Tuning a minibinder against a bacterial 5'-deoxynucleotidase

A leucine near the end of a target helix is the landmark of this site, since both helices of the starting binder reached it. The target was a bacterial 5'-deoxynucleotidase, and the binder was 67 residues long. All structures and outcomes here were computed, with predicted complexes judged at their interface, and none was measured.

Target sequence: MKVSEIVDFLSYAGRLKGLKRTGWVLRGVPEPETVAEHTYRTALISYLLATLIGNVDREKVLRIALVHDLAEGLIGDLPLEAKRYAKIDEISAFNDIPGLPEEFLNDFKEFQERSTEEAMIVRAADKIDLLLQVLDYEKSLGTRLDEFWENMDNRVDFDFHPIIKEIVEEIERRRDA

Starting binder: SWLRRRAKYIRKYAREAKRQYQYDKRNANPKSKLDRRLLKVAKIQYKAAKLFYREALAEYREALRAQ

Predicted structure:
């Protein structure tokens, strides 16, 4: 791999630092988090969960977490409401990332398919990060964002391990406190 | 009201998306596959932001009419 291709990839990845999460924009958050900020805490939660759960490949968990939103620089961060409108092909976008290591595409496919325990941990971490962010924004906006809590009622991602359920229940308890 | 503030922040986002699209349109290297793809993304984001603002305004205006 040429050094120029490496720098192209790293420069592309840097775009996530400026890509705002439009789900928060649509709910009136004045300074919404970026995709990179979401990815950072998702990776931290993923690593913590992998450590607590055990018997998983922690490096693979971190790889999946770091790459799971990487294609958003070529898709845009569209809310679920708009994705059906735009006919988004995430695999095609991932393949167009300049200098992309081939292993990262496989990590993304595992995330999409929930095909491994490592991927399921990252799926849970992704939603835990979302709920924690919803708590913060509800407080700062002075309003309830029930839609995000109702979408999380699809509890398949939280059923993977009891510690995940316990974490989600504590987050829910803090919302109601 | 919250609906008015929401429309205001979406409008701000739409103006930022427009500026990014206009900048990319002026500065994209047509021989760069990456630059062409990123210009397409900026256009899509700007169009989506306009739609979101139009919908936010409509919701706010409907709430005013119902008062």
């Amino acid at each position: 791999m040429k050094v120029s291709e490496i720098v192209d990839f790293l420069s592309y990845a840097g775009r996530l630092k400026g890509l705002k999460r439009t789900g928060w924009v649509l709910r009136g958050v004045p300074e919404p988090e970026t995709v990179a900020e979401h990815t950072y805490r998702t990776a931290l939660i993923s690593y913590l969960l992998a450590t607590l759960i055990g018997n998983v490949d922690r490096e693979k968990v971190l790889r999946i977490a770091l790459v799971h939103d990487l294609a958003e620089g070529l898709i845009g961060d569209l809310p679920l409401e708009a994705k059906r409108y735009a006919k988004i092909d995430e695999i095609s976008a991932f393949n167009d990332i300049p200098g992309l290591p081939e292993e990262f595409l496989n990590d993304f496919k595992e995330f999409q398919e929930r095909s491994t325990e490592e991927a399921m941990i990252v799926r849970a971490a992704d939603k835990i990060d979302l709920l924690l962010q919803v708590l913060d924004y509800e407080k700062s906006l002075g309003t309830r964002l029930d839609e995000f809590w109702e979408n999380m009622d699809n509890r398949v991602d939280f059923d993977f391990h009891p510690i995940i359920k316990e974490i989600v229940e504590e987050i829910e308890r803090r919302r109601d406190a | 009201s919250w609906l008015r503030r929401r429309a205001k922040y979406i409008r701000k986002y739409a103006r930022e998306a427009k500026r990014q699209y206009q900048y990319d349109k002026r500065n994209a290297n047509p021989k760069s596959k990456l630059d062409r793809r990123l210009l397409k993304v900026a256009k899509i984001q700007y169009k989506a932001a306009k739609l979101f603002y139009r919908e936010a305004l409509a919701e706010y205006r409907e709430a005013l009419r119902a008062q």

That leucine is the target's Leu26. The binder's first helix lay along it and the following loop, while the second also reached the target's Leu74, Pro79 and Asp96. Each candidate was made from, and compared with, the best design so far, called the template.

1. Trp2Tyr, at the start of the binder's first helix, made the modelled interaction stronger. The tryptophan had rested against the target's Arg27 and Thr143. Tyrosine kept the Thr143 contact and formed a hydrogen bond to the backbone of Arg27. A ring tipped with a hydroxyl can both pack and reach a backbone polar group, which probably explains the gain. Tyr2 went into the template.

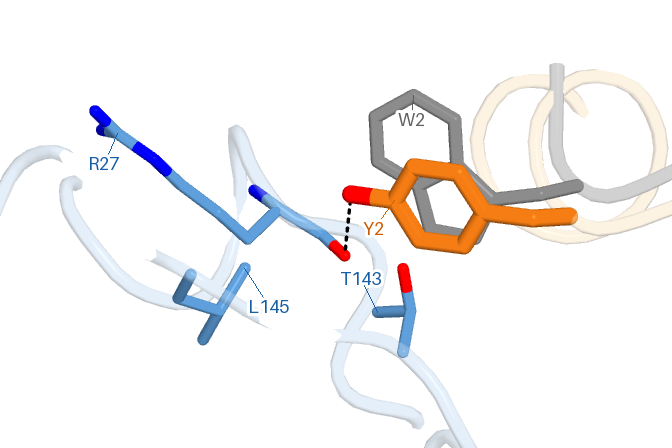
Trp2Tyr beside the target's Arg27, Thr143 and Leu145, with the old side chain gray, the new one orange and target residues blue. In every panel, a dashed line is a polar contact in that particular model; some don't hold up in repeat predictions, and the text doesn't count them.

2. With Phe52Arg, in the second helix, computed binding went down sharply. Phenylalanine had packed against the target's Leu26 and Pro79, and arginine still touched both, so the contact partners alone did not explain the drop. A flexible, charged chain was probably a poor substitute for a flat ring on this nonpolar patch, where it found no salt bridge. Phe52 stayed.

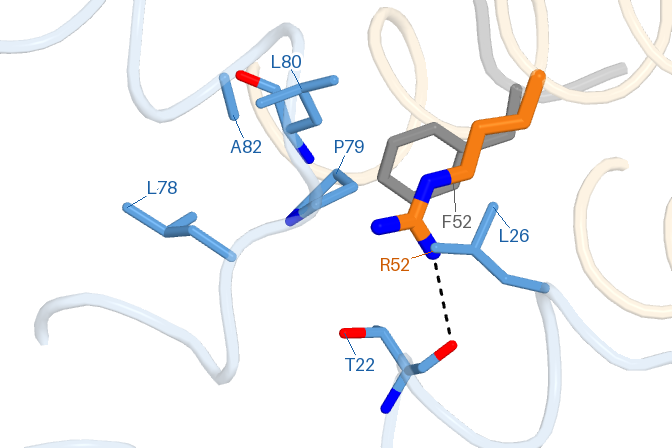
Phe52Arg among the target's Thr22, Leu26, Leu78, Pro79, Leu80 and Ala82.

3. Tyr9His, in the first helix, ranked about level with the template. Histidine lay against the target's Gly28 and Pro30, just as tyrosine had. This stretch of loop seemed to accept a smaller, more polar ring without rewarding it, and the mutation was not kept.

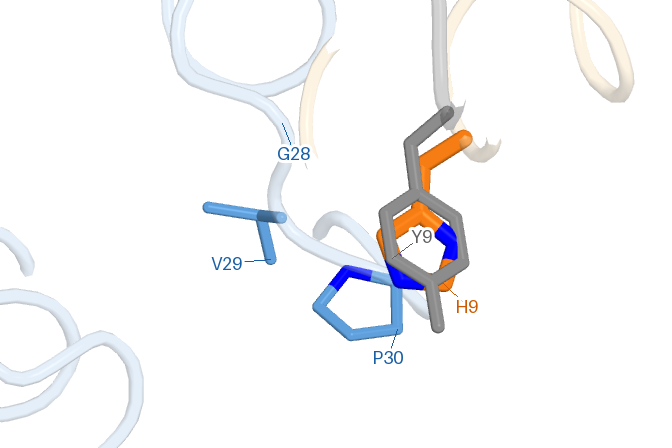
Tyr9His next to the target's Gly28, Val29 and Pro30.

4. The Phe52Trp candidate ranked higher. Tryptophan held on to the phenylalanine's partners, the target's Leu26 and Pro79, and extended to Thr22 and Val25. Its larger ring system apparently covered more of this mostly nonpolar surface, bridging the target's helix and the proline-bearing loop. The template now carried Tyr2 and Trp52.

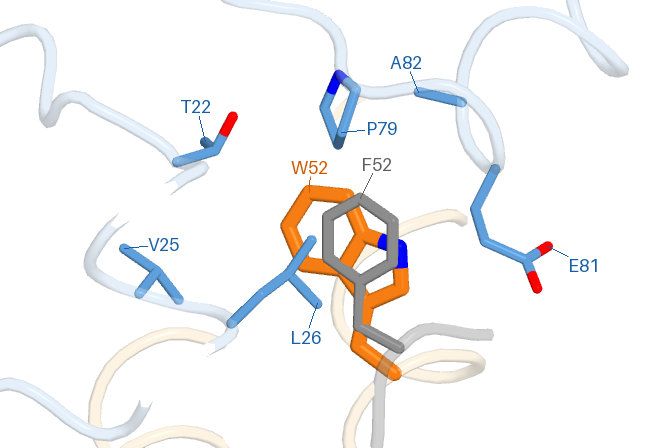
Phe52Trp with the target's Thr22, Val25, Leu26, Pro79, Glu81 and Ala82.

5. Tyr9Asn left computed binding essentially unchanged. Asparagine preserved the packing with the target's Gly28 and Pro30 and added a hydrogen bond to the Gly28 backbone. Elsewhere, the binder's Tyr2 picked up the target's Leu141 and its Leu34 picked up the target's Tyr12, while its Ile10 lost the target's Val25. These shifts may have balanced out, and position 9 evidently did not need a ring. Tyr9 remained.

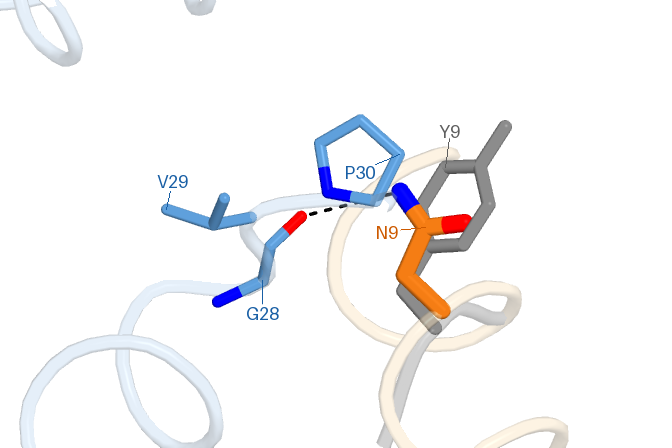
Tyr9Asn along the target's Gly28, Val29 and Pro30.

6. Val41Thr, in the second helix, made no real difference to the modelled interaction. Valine had packed against the target's Leu74 and Ile75. The similarly shaped threonine kept Leu74 and hydrogen bonded to its backbone but let go of Ile75, and a salt bridge appeared between the binder's Lys12 and the target's Glu31. The polar gains may simply have offset the lost packing. The template kept valine.

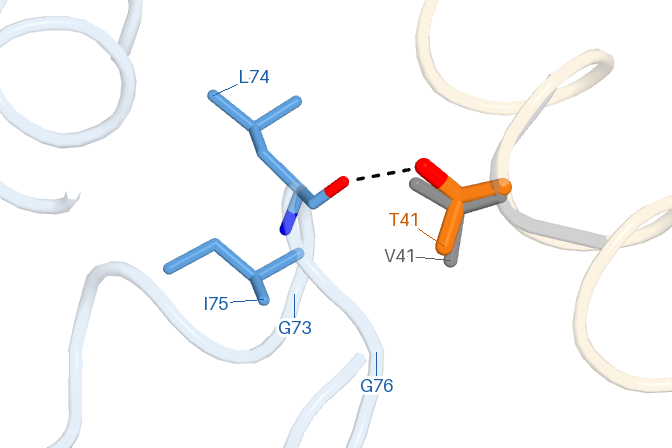
Val41Thr against the target's Gly73, Leu74, Ile75 and Gly76.

7. Tyr9Phe, Lys12Tyr and Leu51Gln were combined, and the candidate ranked far lower. In the template, Tyr9 sat on the target's Gly28 and Pro30, Lys12 only grazed its Pro30 and Glu31, and Leu51 lay at the fringe of its Glu81, Arg84 and Tyr85. The variant could not be placed reliably on the target, so there were no new contacts to interpret. No single mutation could be blamed, and all three were dropped.

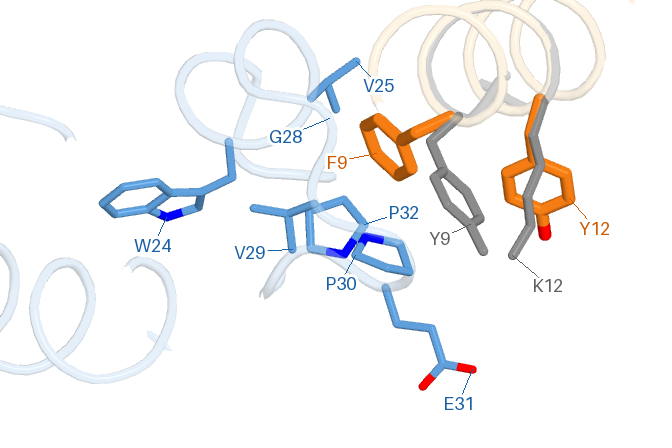
Tyr9Phe and Lys12Tyr, overlaid on the template's pose, near the target's Val25, Gly28, Pro30 and Glu31.

8. Ile44Val, Leu51Trp and Trp52Ile together made the modelled interaction much weaker. Valine at 44, like isoleucine, only brushed the target's Leu78 and Ala86, and the tryptophan at 51 came to rest on its Glu81. Isoleucine at 52 retained the target's Leu26 and Pro79 but gave up Thr22 and Val25, and the binder's Val41 lost the target's Ile75. Reduced coverage at 52 was a plausible cause, though this combination could not establish that. The template was unchanged.

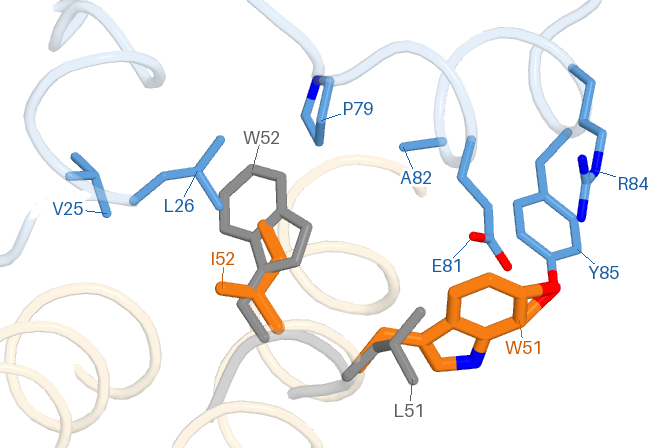
Trp52Ile and Leu51Trp facing the target's Val25, Leu26, Pro79, Glu81, Arg84 and Tyr85.

9. Trp52Ile by itself sent computed binding steeply down. Isoleucine touched the target's Leu26 and Leu78 but no longer its Thr22, Val25 or Pro79. Other contacts went too: the binder's Ile10 with the target's Val25, its Tyr13 with the target's Lys20, and its Lys33 salt bridge with the target's Asp96. Taken with the arginine result, this suggested that the patch needed a broad aromatic face, with neither length nor hydrophobicity enough alone. Trp52 stayed.

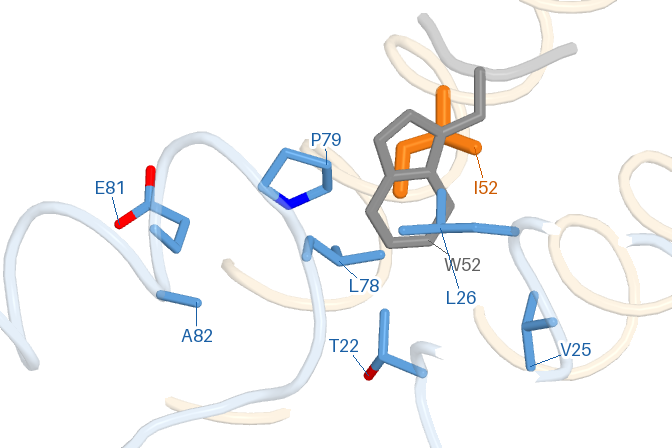
Trp52Ile near the target's Thr22, Val25, Leu26, Leu78 and Pro79.

10. After Arg37Met, in the second helix, the ranking hardly moved. Arginine had packed on the target's Ala93 and Asp96 and formed a salt bridge with the latter. Methionine gave up the charge pairing and leaned on the target's Leu74 and Asp96. The binder's Leu34 gained the target's Tyr12, while its Leu38 and Val41 lost the target's Leu74 and Ile75, respectively. The salt bridge looked replaceable, perhaps because water competes for such pairs, but Arg37 was retained.

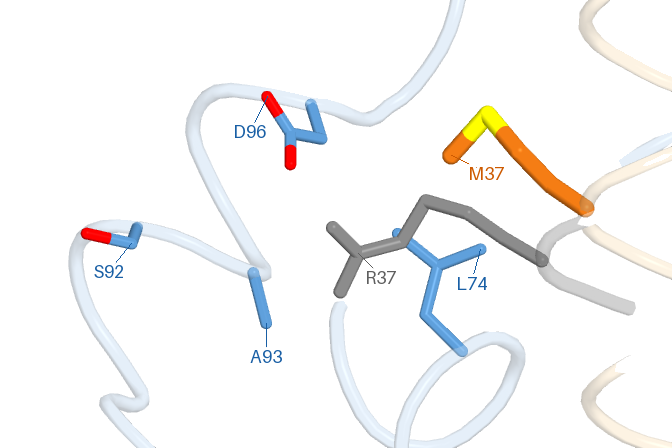
Arg37Met with the target's Leu74, Ser92, Ala93 and Asp96.

11. Lys12Phe, in the first helix, ranked far below the template. Lysine had made only glancing contact with the target's Pro30 and Glu31, and phenylalanine found no lasting partner. Salt bridges from the binder's Glu16 to the target's Lys20 and from its Asp24 to the target's Arg15 also disappeared. The slight local contacts did not account for so large a drop, though replacing a positive charge near Glu31 with an exposed ring may have shifted the helix. Lys12 was kept.

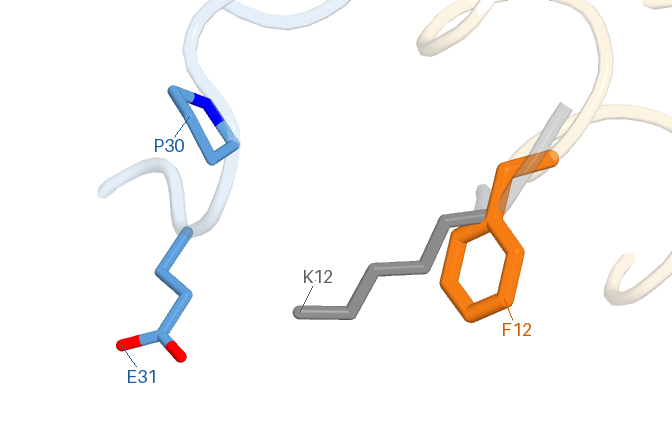
Lys12Phe beside the target's Pro30 and Glu31.

12. When Tyr2Trp, Lys12Leu and Ile44Leu were made together, computed binding fell heavily. The template's Tyr2 had bonded to the target's Arg27 backbone and packed on its Thr143, while Lys12 and Ile44 were marginal contacts. No dependable bound arrangement emerged for the variant. It undid an earlier gain and, like the other much weaker candidates mutated at 12, removed the lysine, but the causes could not be separated. None of the three was adopted.

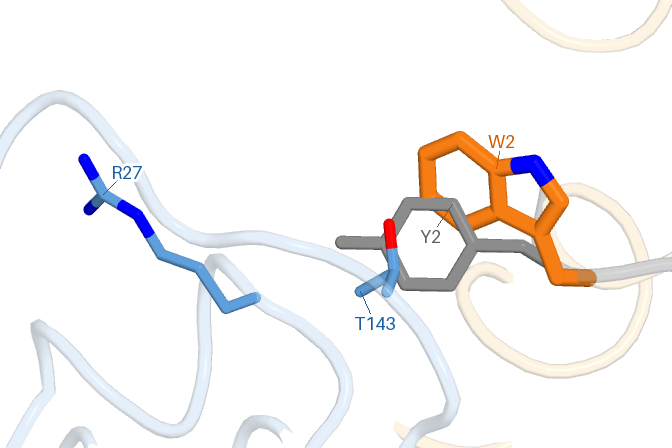
Tyr2Trp, overlaid on the template's pose, by the target's Arg27 and Thr143.

13. Lys33Glu, in the second helix, left the modelled interaction much as it was. Lysine had formed a salt bridge with the target's Asp96, whereas glutamate made no persistent contact. Since even a charge reversal was tolerated, that pairing probably contributed little. The template kept Lys33.

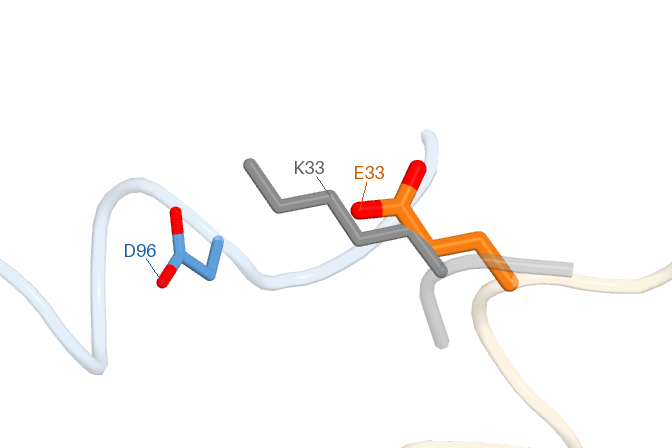
Lys33Glu and the target's Asp96.

14. With Gln22Leu, Leu38Tyr and Val41Thr combined, computed binding went up. Position 22, in the first helix, stayed clear of the target before and after. Tyr38 packed on the same target residues as the leucine had: Tyr12, Arg15 and Leu74. Thr41 hydrogen bonded to the target's Leu74 backbone and this time kept Ile75 as well. The binder's Ile10 lost the target's Val25, and its Asp24 lost the salt bridge to the target's Arg15. A tyrosine ring could suit a surface that mixes aromatic, charged and aliphatic groups, but Val41Thr had been neutral alone and the others were not tested singly, so the credit belonged to the set. All three entered the template.

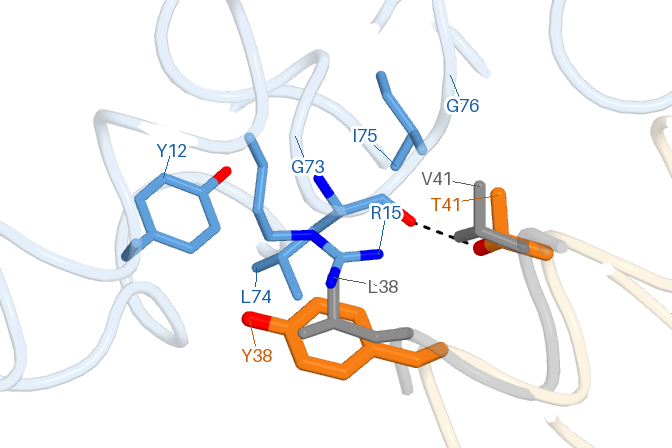
Leu38Tyr and Val41Thr with the target's Tyr12, Arg15, Gly73, Leu74, Ile75 and Gly76.

15. Ala42Ser, in the second helix, ranked about the same. Neither side chain held a contact with the target, so the added hydroxyl had no partner there. The binder's Trp52 slipped off the target's Val25 without an evident cost. Ala42 stayed.

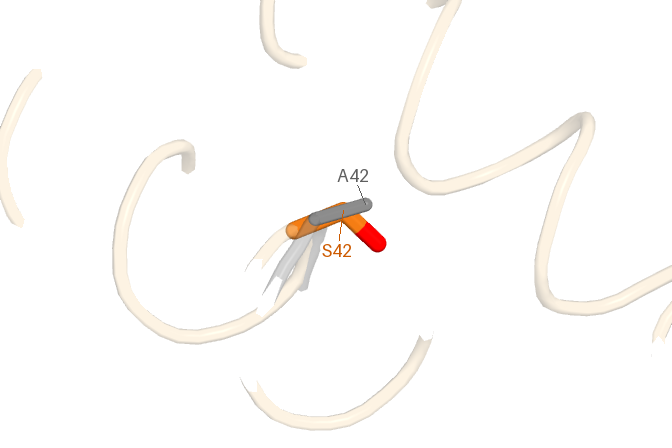
Ala42Ser, with no target residue near enough to be drawn.

The best design was candidate 14, carrying Trp2Tyr, Gln22Leu, Leu38Tyr, Val41Thr and Phe52Trp. It ranked far higher than the starting binder, and its interface was predicted with confidence.

Final binder: SYLRRRAKYIRKYAREAKRQYLYDKRNANPKSKLDRRYLKTAKIQYKAAKLWYREALAEYREALRAQ

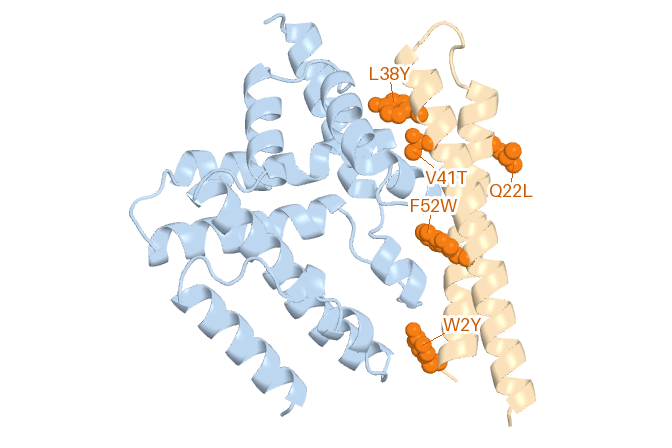
The final complex, with the target pale blue, the binder pale orange and the side chains that differ from the start as orange spheres.

For this target, the predictions favored a large aromatic at binder position 52, with tryptophan spanning the target's Thr22, Val25, Leu26 and Pro79. At position 2 they favored tyrosine, which could bond to the target's Arg27 backbone while packing near Leu141 and Thr143. Around the target's Leu74 they favored Tyr38 and Thr41, as a set with the noncontacting Leu22. The binder's Arg6, Ile10 and Tyr13 also lined the target's Leu26 helix and nearby loops, but were never varied.

Binder position 9 tolerated smaller polar residues, and the salt bridges from 33 and 37 to the target's Asp96 were each dispensable. The predictions argued against arginine or isoleucine at 52, and against trading Lys12 for a bulky hydrophobic residue, however little that lysine seemed to touch.